The target, a sigma factor-like helix-turn-helix DNA-binding protein from Limosilactobacillus: MDSKQQIKQAVQVSKLYYLDGATQAEIGKKLNLSRPTISRLLQFAREKNIVKISINDPLSNIEDLQHQLKKVSTKGCHY

The starting antibody Fv: VH: QVQLQQSGAEVKKPGESLKISCKGSGYTATYFVTGWVRQMPGKGLEWMGIISTYSGTTRYSPSFQGQVTISADKSISTAYMQWSSLKASDTAMYYCARKDIIYTGNIITIPADAFDIWGQGTMVTVSS VL: DIQMTQSPSTLSASVGDRVTITCRASQSIGDNLAWYQQKPGKAPKLLIYQATTLFSGVPSRFSGSESGTEFTLTISSLQPDDFATYYCQQSDSFPLTFGQGTKLEIK

Folding the sequences together gives this model.
Amino acid sequence: MDSKQQIKQAVQVSKLYYLDGATQAEIGKKLNLSRPTISRLLQFAREKNIVKISINDPLSNIEDLQHQLKKVSTKGCHY
Amino acid sequence: QVQLQQSGAEVKKPGESLKISCKGSGYTATYFVTGWVRQMPGKGLEWMGIISTYSGTTRYSPSFQGQVTISADKSISTAYMQWSSLKASDTAMYYCARKDIIYTGNIITIPADAFDIWGQGTMVTVSS
Amino acid sequence: DIQMTQSPSTLSASVGDRVTITCRASQSIGDNLAWYQQKPGKAPKLLIYQATTLFSGVPSRFSGSESGTEFTLTISSLQPDDFATYYCQQSDSFPLTFGQGTKLEIK
């Protein structure tokens, strides 16, 4: 499987898993892939920065979090 | 800091309808997955179903399929659960739980791959 | 549906004890397991996800392990705040399912 095809699968799996809330078993049935393959594709997505899992530690990152929130707020132009 | 506020306790009679809510406040993500959990008095936790505000897709646990309706309004960061006709066996504590999702079209960012944010619970009592 | 079987159902222990709670899945779930703590009248709190990953803000005396379909929550030195009911929960397959719970009581 070439790198381009693996990236495409990882994106597809990540959208189903994180955005739609599908379980790995549901994705496996939908895409005809094994659960270990789904787990590998999700890990690949994190390694390639398609998905970023962040740990929110408010005590150690308060200024960075406040800065990120201000950026989101100003770009959104929402109430 | 995201918080989930559930609607207040309810005392109802069998056959009545009910809609309870779960509203996010504070900084909230672009999208979220919300689930509902039942806890009958003195018993354990049971997943009832989930909804994604990204796709609008709902999934019901088999024993709750057709028994309740789960919905959401992303614009006010609120999820709902509704009964058309309550039974005495619906007496329980109902929790909502959420995974927040930040999606910019290129990167999906989540705080944890788990339901890490929970509402305070809504006690529903159904008695004659 | 994936059945999650917890043991023991009730556990009596003293402050300072090392306690272990076990959860067994009826089929392979990979690392798609979480542990929750619940005190009476309060919502569950996430302790561990992906079987072994400690959630932010959870004390380091909590740890998770996995071997095949068996998962373990360990509290290395029990504190008064740890008396609660503990649930495992699988997220590999829908419907999501909890174990029946383990009530940890003061001896």

The site spans a helical surface around target Y17, Y18, L19 and D20, the following turn and helix, and a strand at target V51 to I53. Heavy CDR-H2 surrounds target D20, heavy CDR-H3 covers target Y18 and L19 and pairs with the strand, and the light chain meets target T23 to A25 and R35.

Numbering is sequential along each chain. Binder residues are marked heavy or light, and unmarked residues belong to the target. All structures and binding effects here come from prediction rather than measurement.

The first step combines heavy Y54E, light S91K and light L96F, and is predicted to harm binding. Heavy Y54 originally rests on L19, while both light residues graze T23. The variant cannot be placed reliably, so its contacts offer no explanation, and the starting design remains the parent sequence.

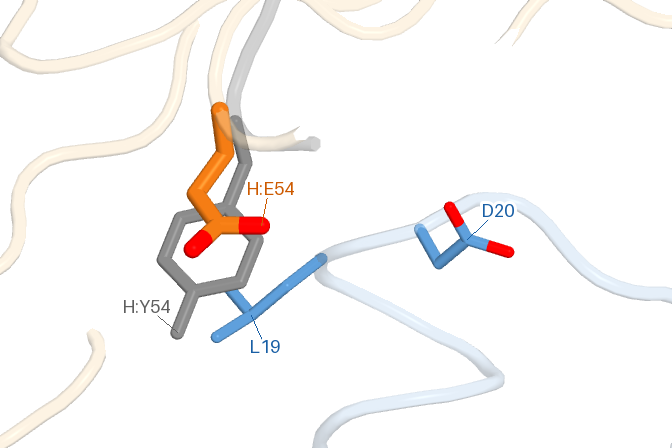
Heavy Y54E overlaid on the earlier pose near L19 and D20, with the old side chain gray, the new one orange and target residues blue. Throughout, dashed lines are the polar contacts of just the one model drawn; the text counts only contacts that most of the models share.

With heavy I101L, the complex is expected to form about as readily. The isoleucine lies against L19, whereas leucine finds no lasting contact. That loss appears tolerable, but the mutation is not kept.

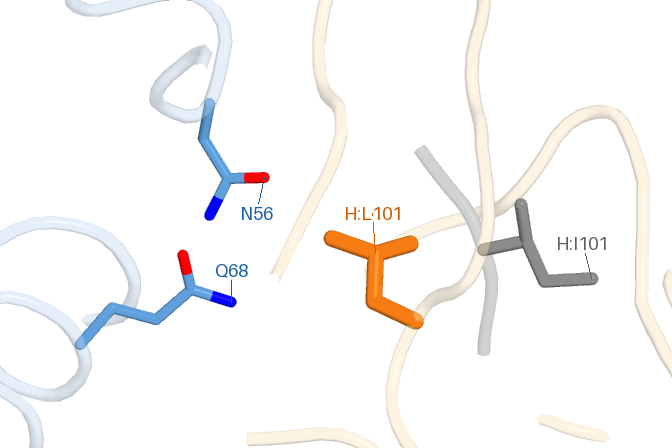
Heavy I101L, with the old binder laid onto the new pose and target N56 and Q68 drawn.

In the variant carrying heavy N106D, light D92E and light L96Y, the modelled interaction is strengthened. Heavy 106 trades a faint contact with I50 for a salt bridge to K71. Light E92 keeps the salt bridge to R35 and the backbone bond to A25, though not those to T23 and Q24, and light Y96 only brushes G21 and T23. The new charge pair is a plausible contributor, but this step cannot separate the mutations. All three enter the parent sequence.

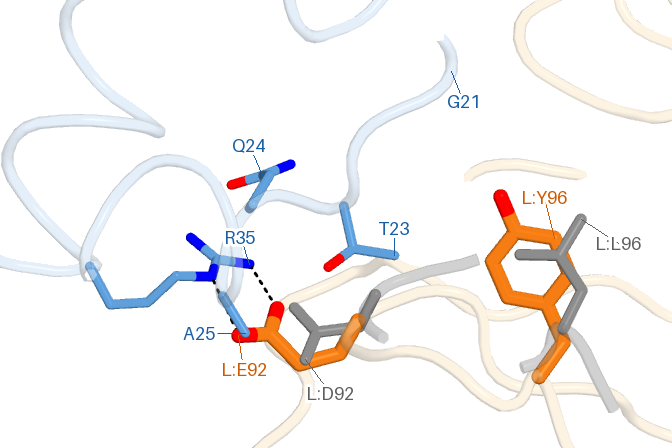
Light D92E and light L96Y beside G21, T23, Q24, A25 and R35.

For predicted binding, heavy V33I is harmful. Valine skims Y18, L19 and G21; isoleucine also skims D20, and heavy Y103 gains a hydrogen bond to K15. Room for the extra methyl group may be limited, although the contacts do not establish this.

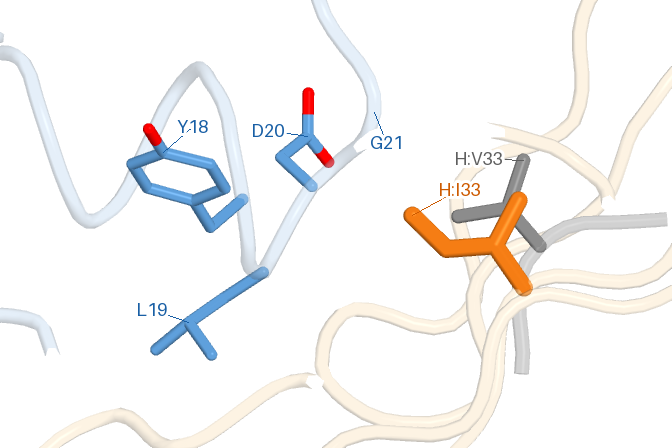
Heavy V33I next to Y18, L19, D20 and G21.

With light F94L, the complex is computed to form less readily. Leucine settles against T23, which phenylalanine hardly reaches, and heavy Y103 again bonds to K15. These added contacts leave the decline unexplained.

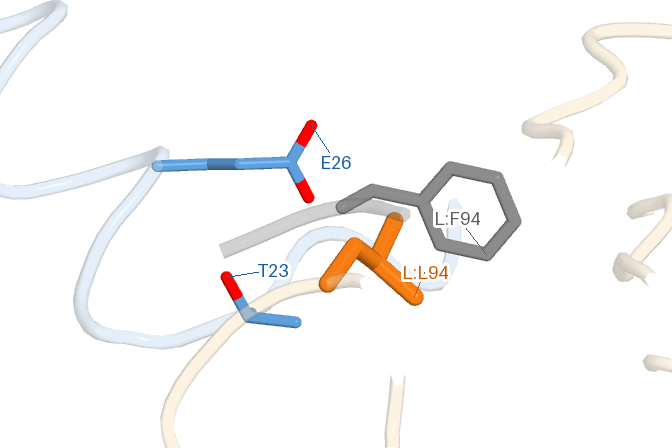
Light F94L near T23 and E26.

Combining heavy S52A, light S56G and light Y96R weakens the predicted interaction. Heavy A52 still lies against D20 but lacks the hydroxyl that bonds to the L19 backbone. Light G56 gives up contact with I55 and a hydrogen bond to N56, while light R96 stays marginal. The pose also shifts, bringing light F94 onto E26 and ending the packing of heavy D113 against Y17. Lost hydrogen bonds may matter, but no single mutation can be blamed.

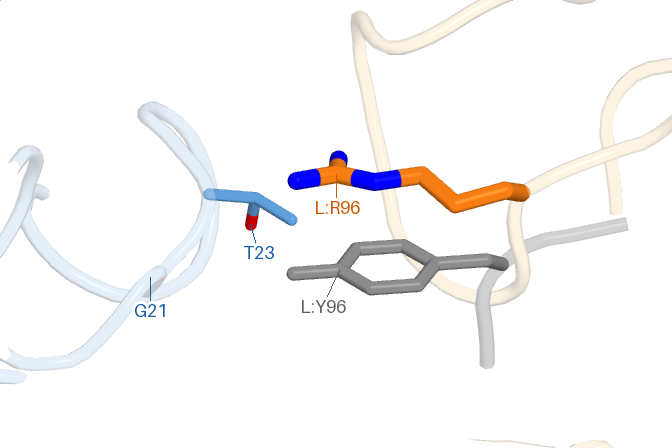
Light Y96R near G21 and T23.

Together, heavy Y54F, heavy T57R and heavy I110H are very harmful to modelled binding. Heavy F54 stays on L19, and heavy R57 replaces a hydrogen bond to D20 with salt bridges to D20 and E26, while neighbouring heavy R59 loses its packing on A22 and E26. Heavy H110 holds Y18 and the K52 backbone but releases I53 and the S54 backbone. A polar ring may suit this hydrophobic strand position poorly, though crowding between the arginines could also contribute.

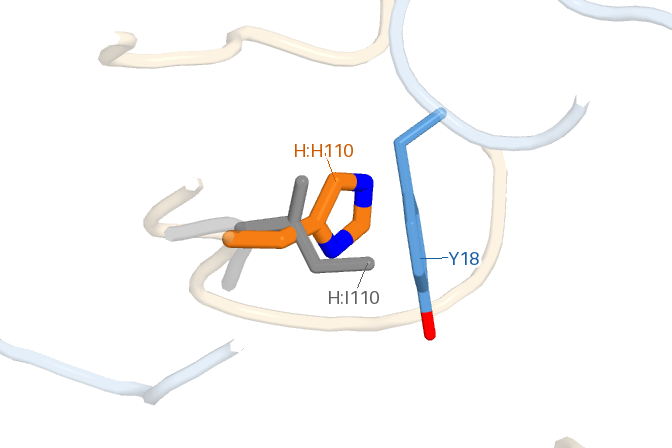
Heavy I110H beside Y18, with the old binder laid onto the new pose.

After heavy I101V, the complex is predicted to form less readily. Both side chains contact L19. Valine may fill the space less well, but leucine loses this contact with no clear penalty, so L19 packing alone cannot account for the result.

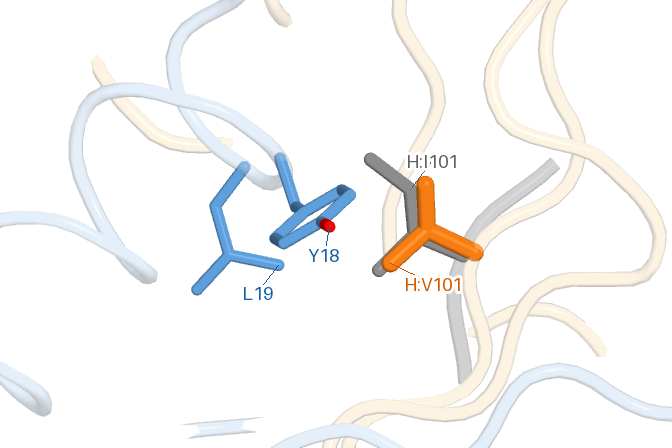
Heavy I101V beside Y18 and L19, with the old binder laid onto the new pose.

In the heavy D106N revertant, the computed interaction is greatly weakened. The salt bridge to K71 disappears, leaving a slight touch on I50. Since the two side chains are nearly the same size, this isolated mutation suggests that the negative charge matters, and that it contributed to the earlier gain.

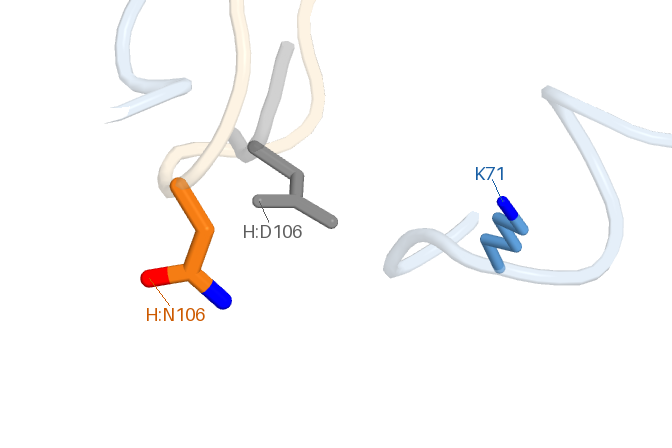
Heavy D106N with target K71.

Heavy P111T is highly beneficial for predicted binding. Proline grazes I53, S54 and I55, threonine grazes only I53 and S54, and heavy I108 gains packing against K15. Such small changes hardly explain so large an effect. Possibly, replacing proline lets the backbone beside heavy I110 sit more comfortably along the target strand. Heavy T111 joins the parent sequence.

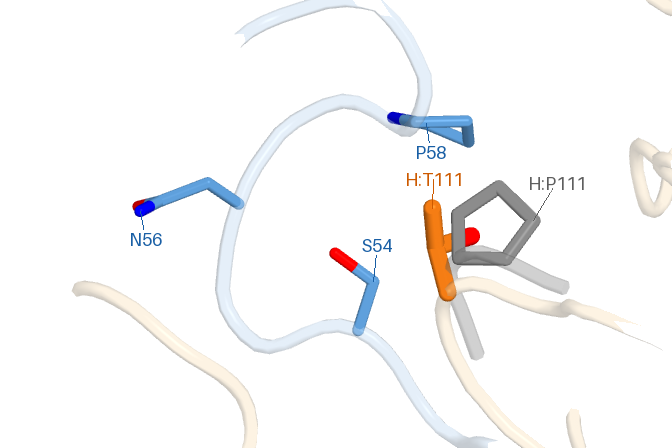
Heavy P111T near S54, N56 and P58.

With heavy Y103L, the modelled complex forms about as readily. Leucine covers L19 as tyrosine does, so a ring seems unnecessary. Elsewhere, heavy D106 gains contact with V11 and a salt bridge to K15, and heavy I107 meets K52. Against that, light N32 loses its bond to Q24, and packing loosens at E26 and R35. The parent sequence keeps tyrosine.

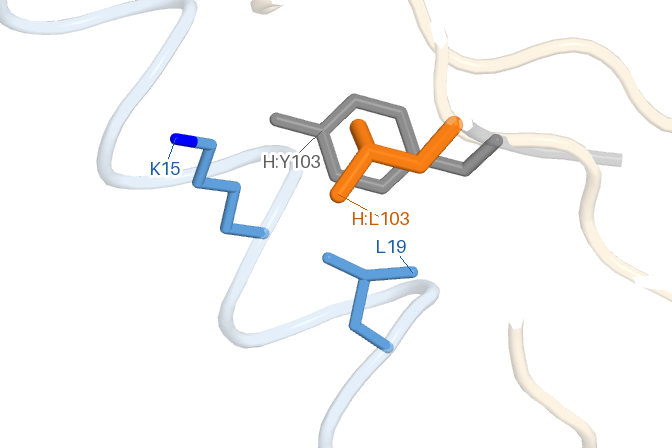
Heavy Y103L beside K15 and L19.

In the variant with heavy T111P, light E92D and light F94L, the predicted interaction is much weaker. Proline returns to the edge of the strand, and light L94 presses on T23. The shorter light D92 keeps its salt bridge to R35 but loses the packing there and the backbone bond to T23. Earlier single steps disfavor both the proline and the leucine, leaving the aspartate's share unknown.

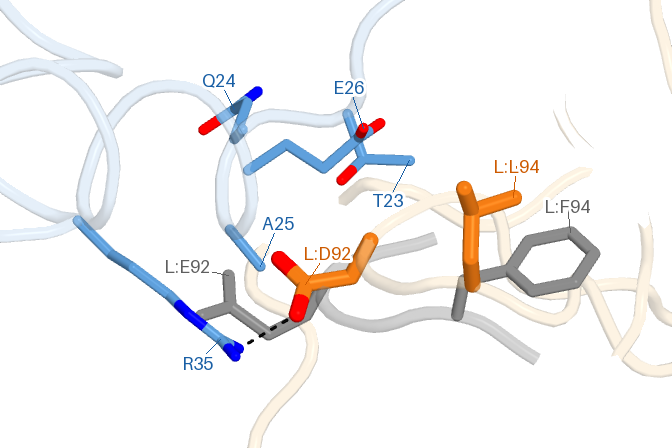
Light E92D and light F94L among T23, Q24, A25, E26 and R35.

The combination of heavy S55K, heavy I107A and heavy D113L severely harms computed binding. D20 loses its hydrogen bonds from heavy S55 and heavy T57, along with its salt bridge to heavy R59. Heavy A107 withdraws from V51 and K52, and heavy L113 exchanges a hydrogen bond to Y17 for packing on Y18 and I53. Disruption around the D20 carboxylate is a likely cost, though no mutation is tested alone.

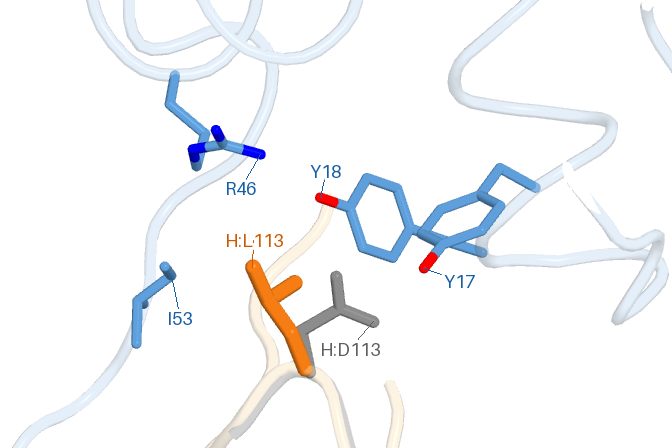
Heavy D113L among Y17, Y18, R46 and I53.

With light N32Y, the complex is expected to form less readily. Tyrosine preserves the hydrogen bond to Q24 and adds packing on Y17 and Q24, while light E92 also bonds to Q24. Nothing in these contacts explains the loss.

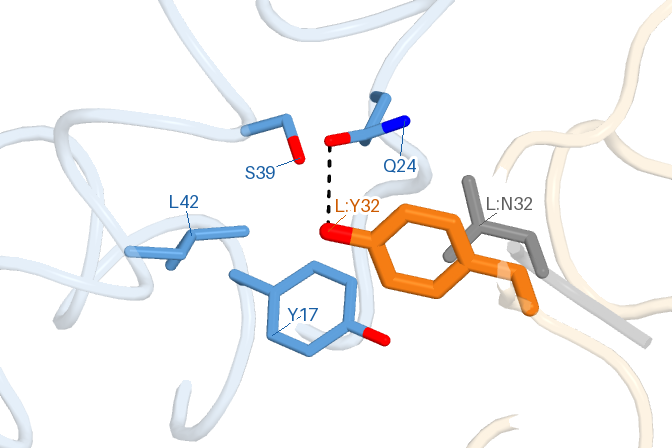
Light N32Y with Y17, Q24, S39 and L42.

In the variant combining heavy T30D, heavy T111P and light F94Y, the modelled interaction is sharply weakened. Heavy 30 has no stable contact in either form, and the other two positions remain peripheral. Heavy I108 loses the K15 packing that appeared with heavy T111, which is consistent with a cost from restoring proline.

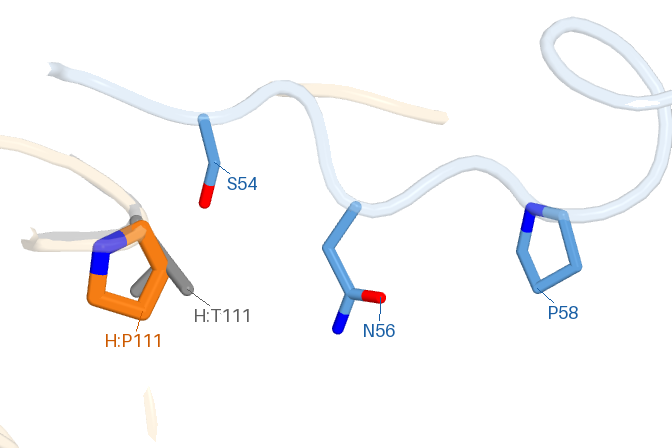
Heavy T111P near S54, N56 and P58.

For predicted binding, heavy R59Y, heavy I107W and heavy T111L together are very harmful. In the parent sequence, heavy R59 bridges D20 and E26, while the other two residues lightly flank the strand. Tyrosine cannot supply those charge pairs, but without a dependable pose for the variant the cause stays open.

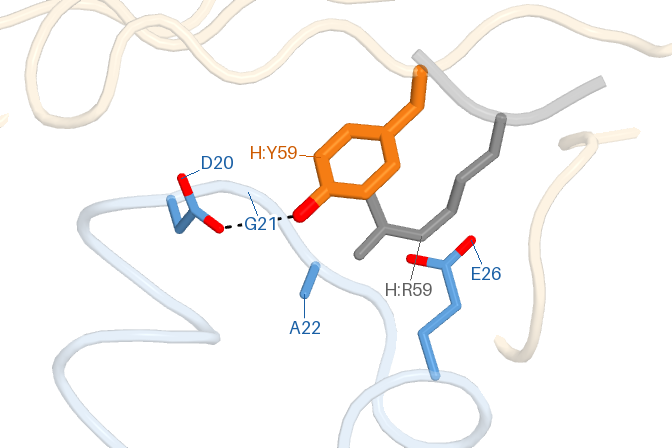
Heavy R59Y with D20, G21, A22 and E26.

After heavy Y103R, the complex is computed to form less readily. Arginine still lies on L19, but brings a positive charge close to K15, and heavy I108 loses its packing on that lysine. Because neutral leucine is tolerated here, repulsion is a reasonable inference.

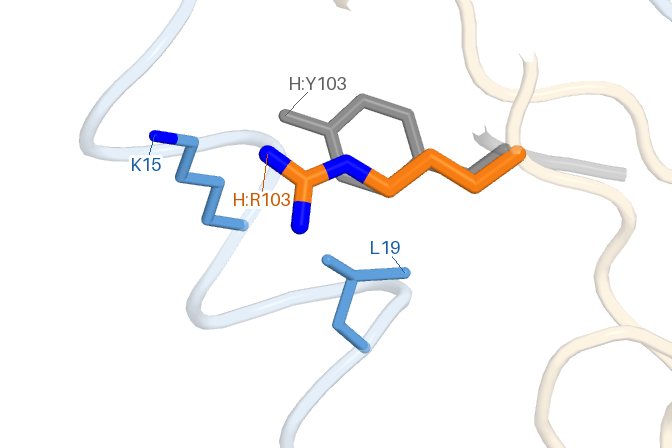
Heavy Y103R beside K15 and L19.

In the heavy R59K variant, the predicted interaction is roughly preserved. Lysine keeps the salt bridge to E26 but not to D20, and its hydrogen bond moves from the D20 backbone to that of G21. Heavy T57 also releases D20. A positive charge reaching E26 may be sufficient here, but the mutation is not adopted.

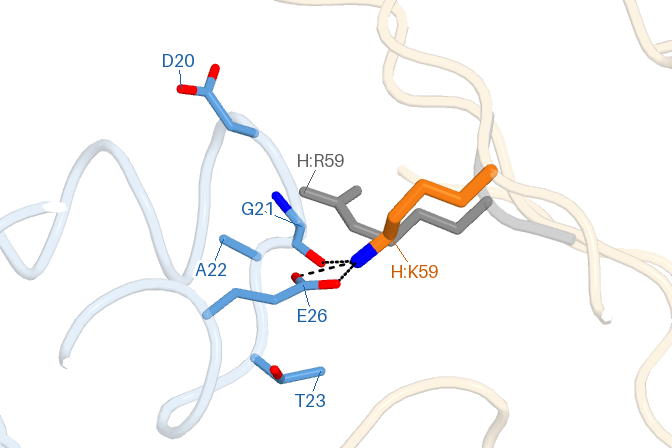
Heavy R59K among D20, G21, A22, T23 and E26.

The best design carries heavy N106D, heavy P111T, light D92E and light L96Y: VH: QVQLQQSGAEVKKPGESLKISCKGSGYTATYFVTGWVRQMPGKGLEWMGIISTYSGTTRYSPSFQGQVTISADKSISTAYMQWSSLKASDTAMYYCARKDIIYTGDIITITADAFDIWGQGTMVTVSS VL: DIQMTQSPSTLSASVGDRVTITCRASQSIGDNLAWYQQKPGKAPKLLIYQATTLFSGVPSRFSGSESGTEFTLTISSLQPDDFATYYCQQSESFPYTFGQGTKLEIK

It is predicted to bind far better than the starting design, with moderate confidence in the modelled interface.

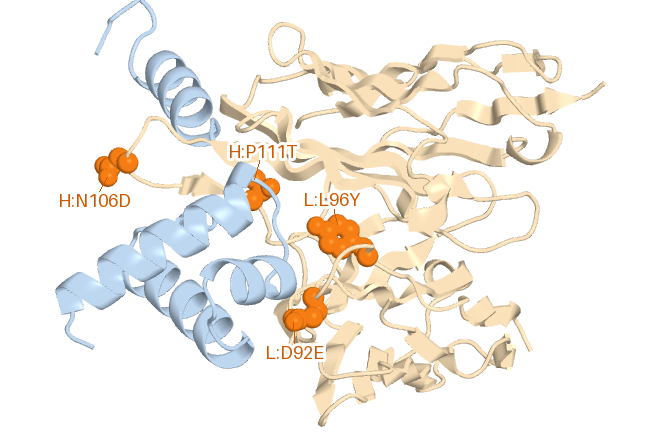
The whole final complex, with the target pale blue, the binder pale orange and side chains that differ from the start as orange spheres.

The predictions favor a binder that pairs with the backbone of I50, K52 and S54 while covering Y18, L19, V51 and I53 with hydrophobic side chains, as heavy I108 and heavy I110 do. The best-supported gains lie beside that pairing: threonine over proline at heavy 111, and aspartate over asparagine at heavy 106. The aspartate's partner is uncertain, since its K71 salt bridge is not a steady feature of the final interface.

Around D20, the models favor small hydroxyl side chains at heavy 52, 55 and 57, although these are only changed in combinations, and arginine or lysine at heavy 59 to reach E26. Near L19, they accept isoleucine or leucine at heavy 101 and tyrosine or leucine at heavy 103. Heavy D113 bonding to Y17, light N32 bonding to Q24 and an acid at light 92 facing R35 complete the interface.

The predictions argue against positive charge near K15, stripping D20 of its polar partners, and returning proline to heavy 111. They also disfavor heavy V33I, heavy I101V, light F94L and light N32Y, all of which keep or add contacts, so a busier interface is not in itself a sign of better predicted binding.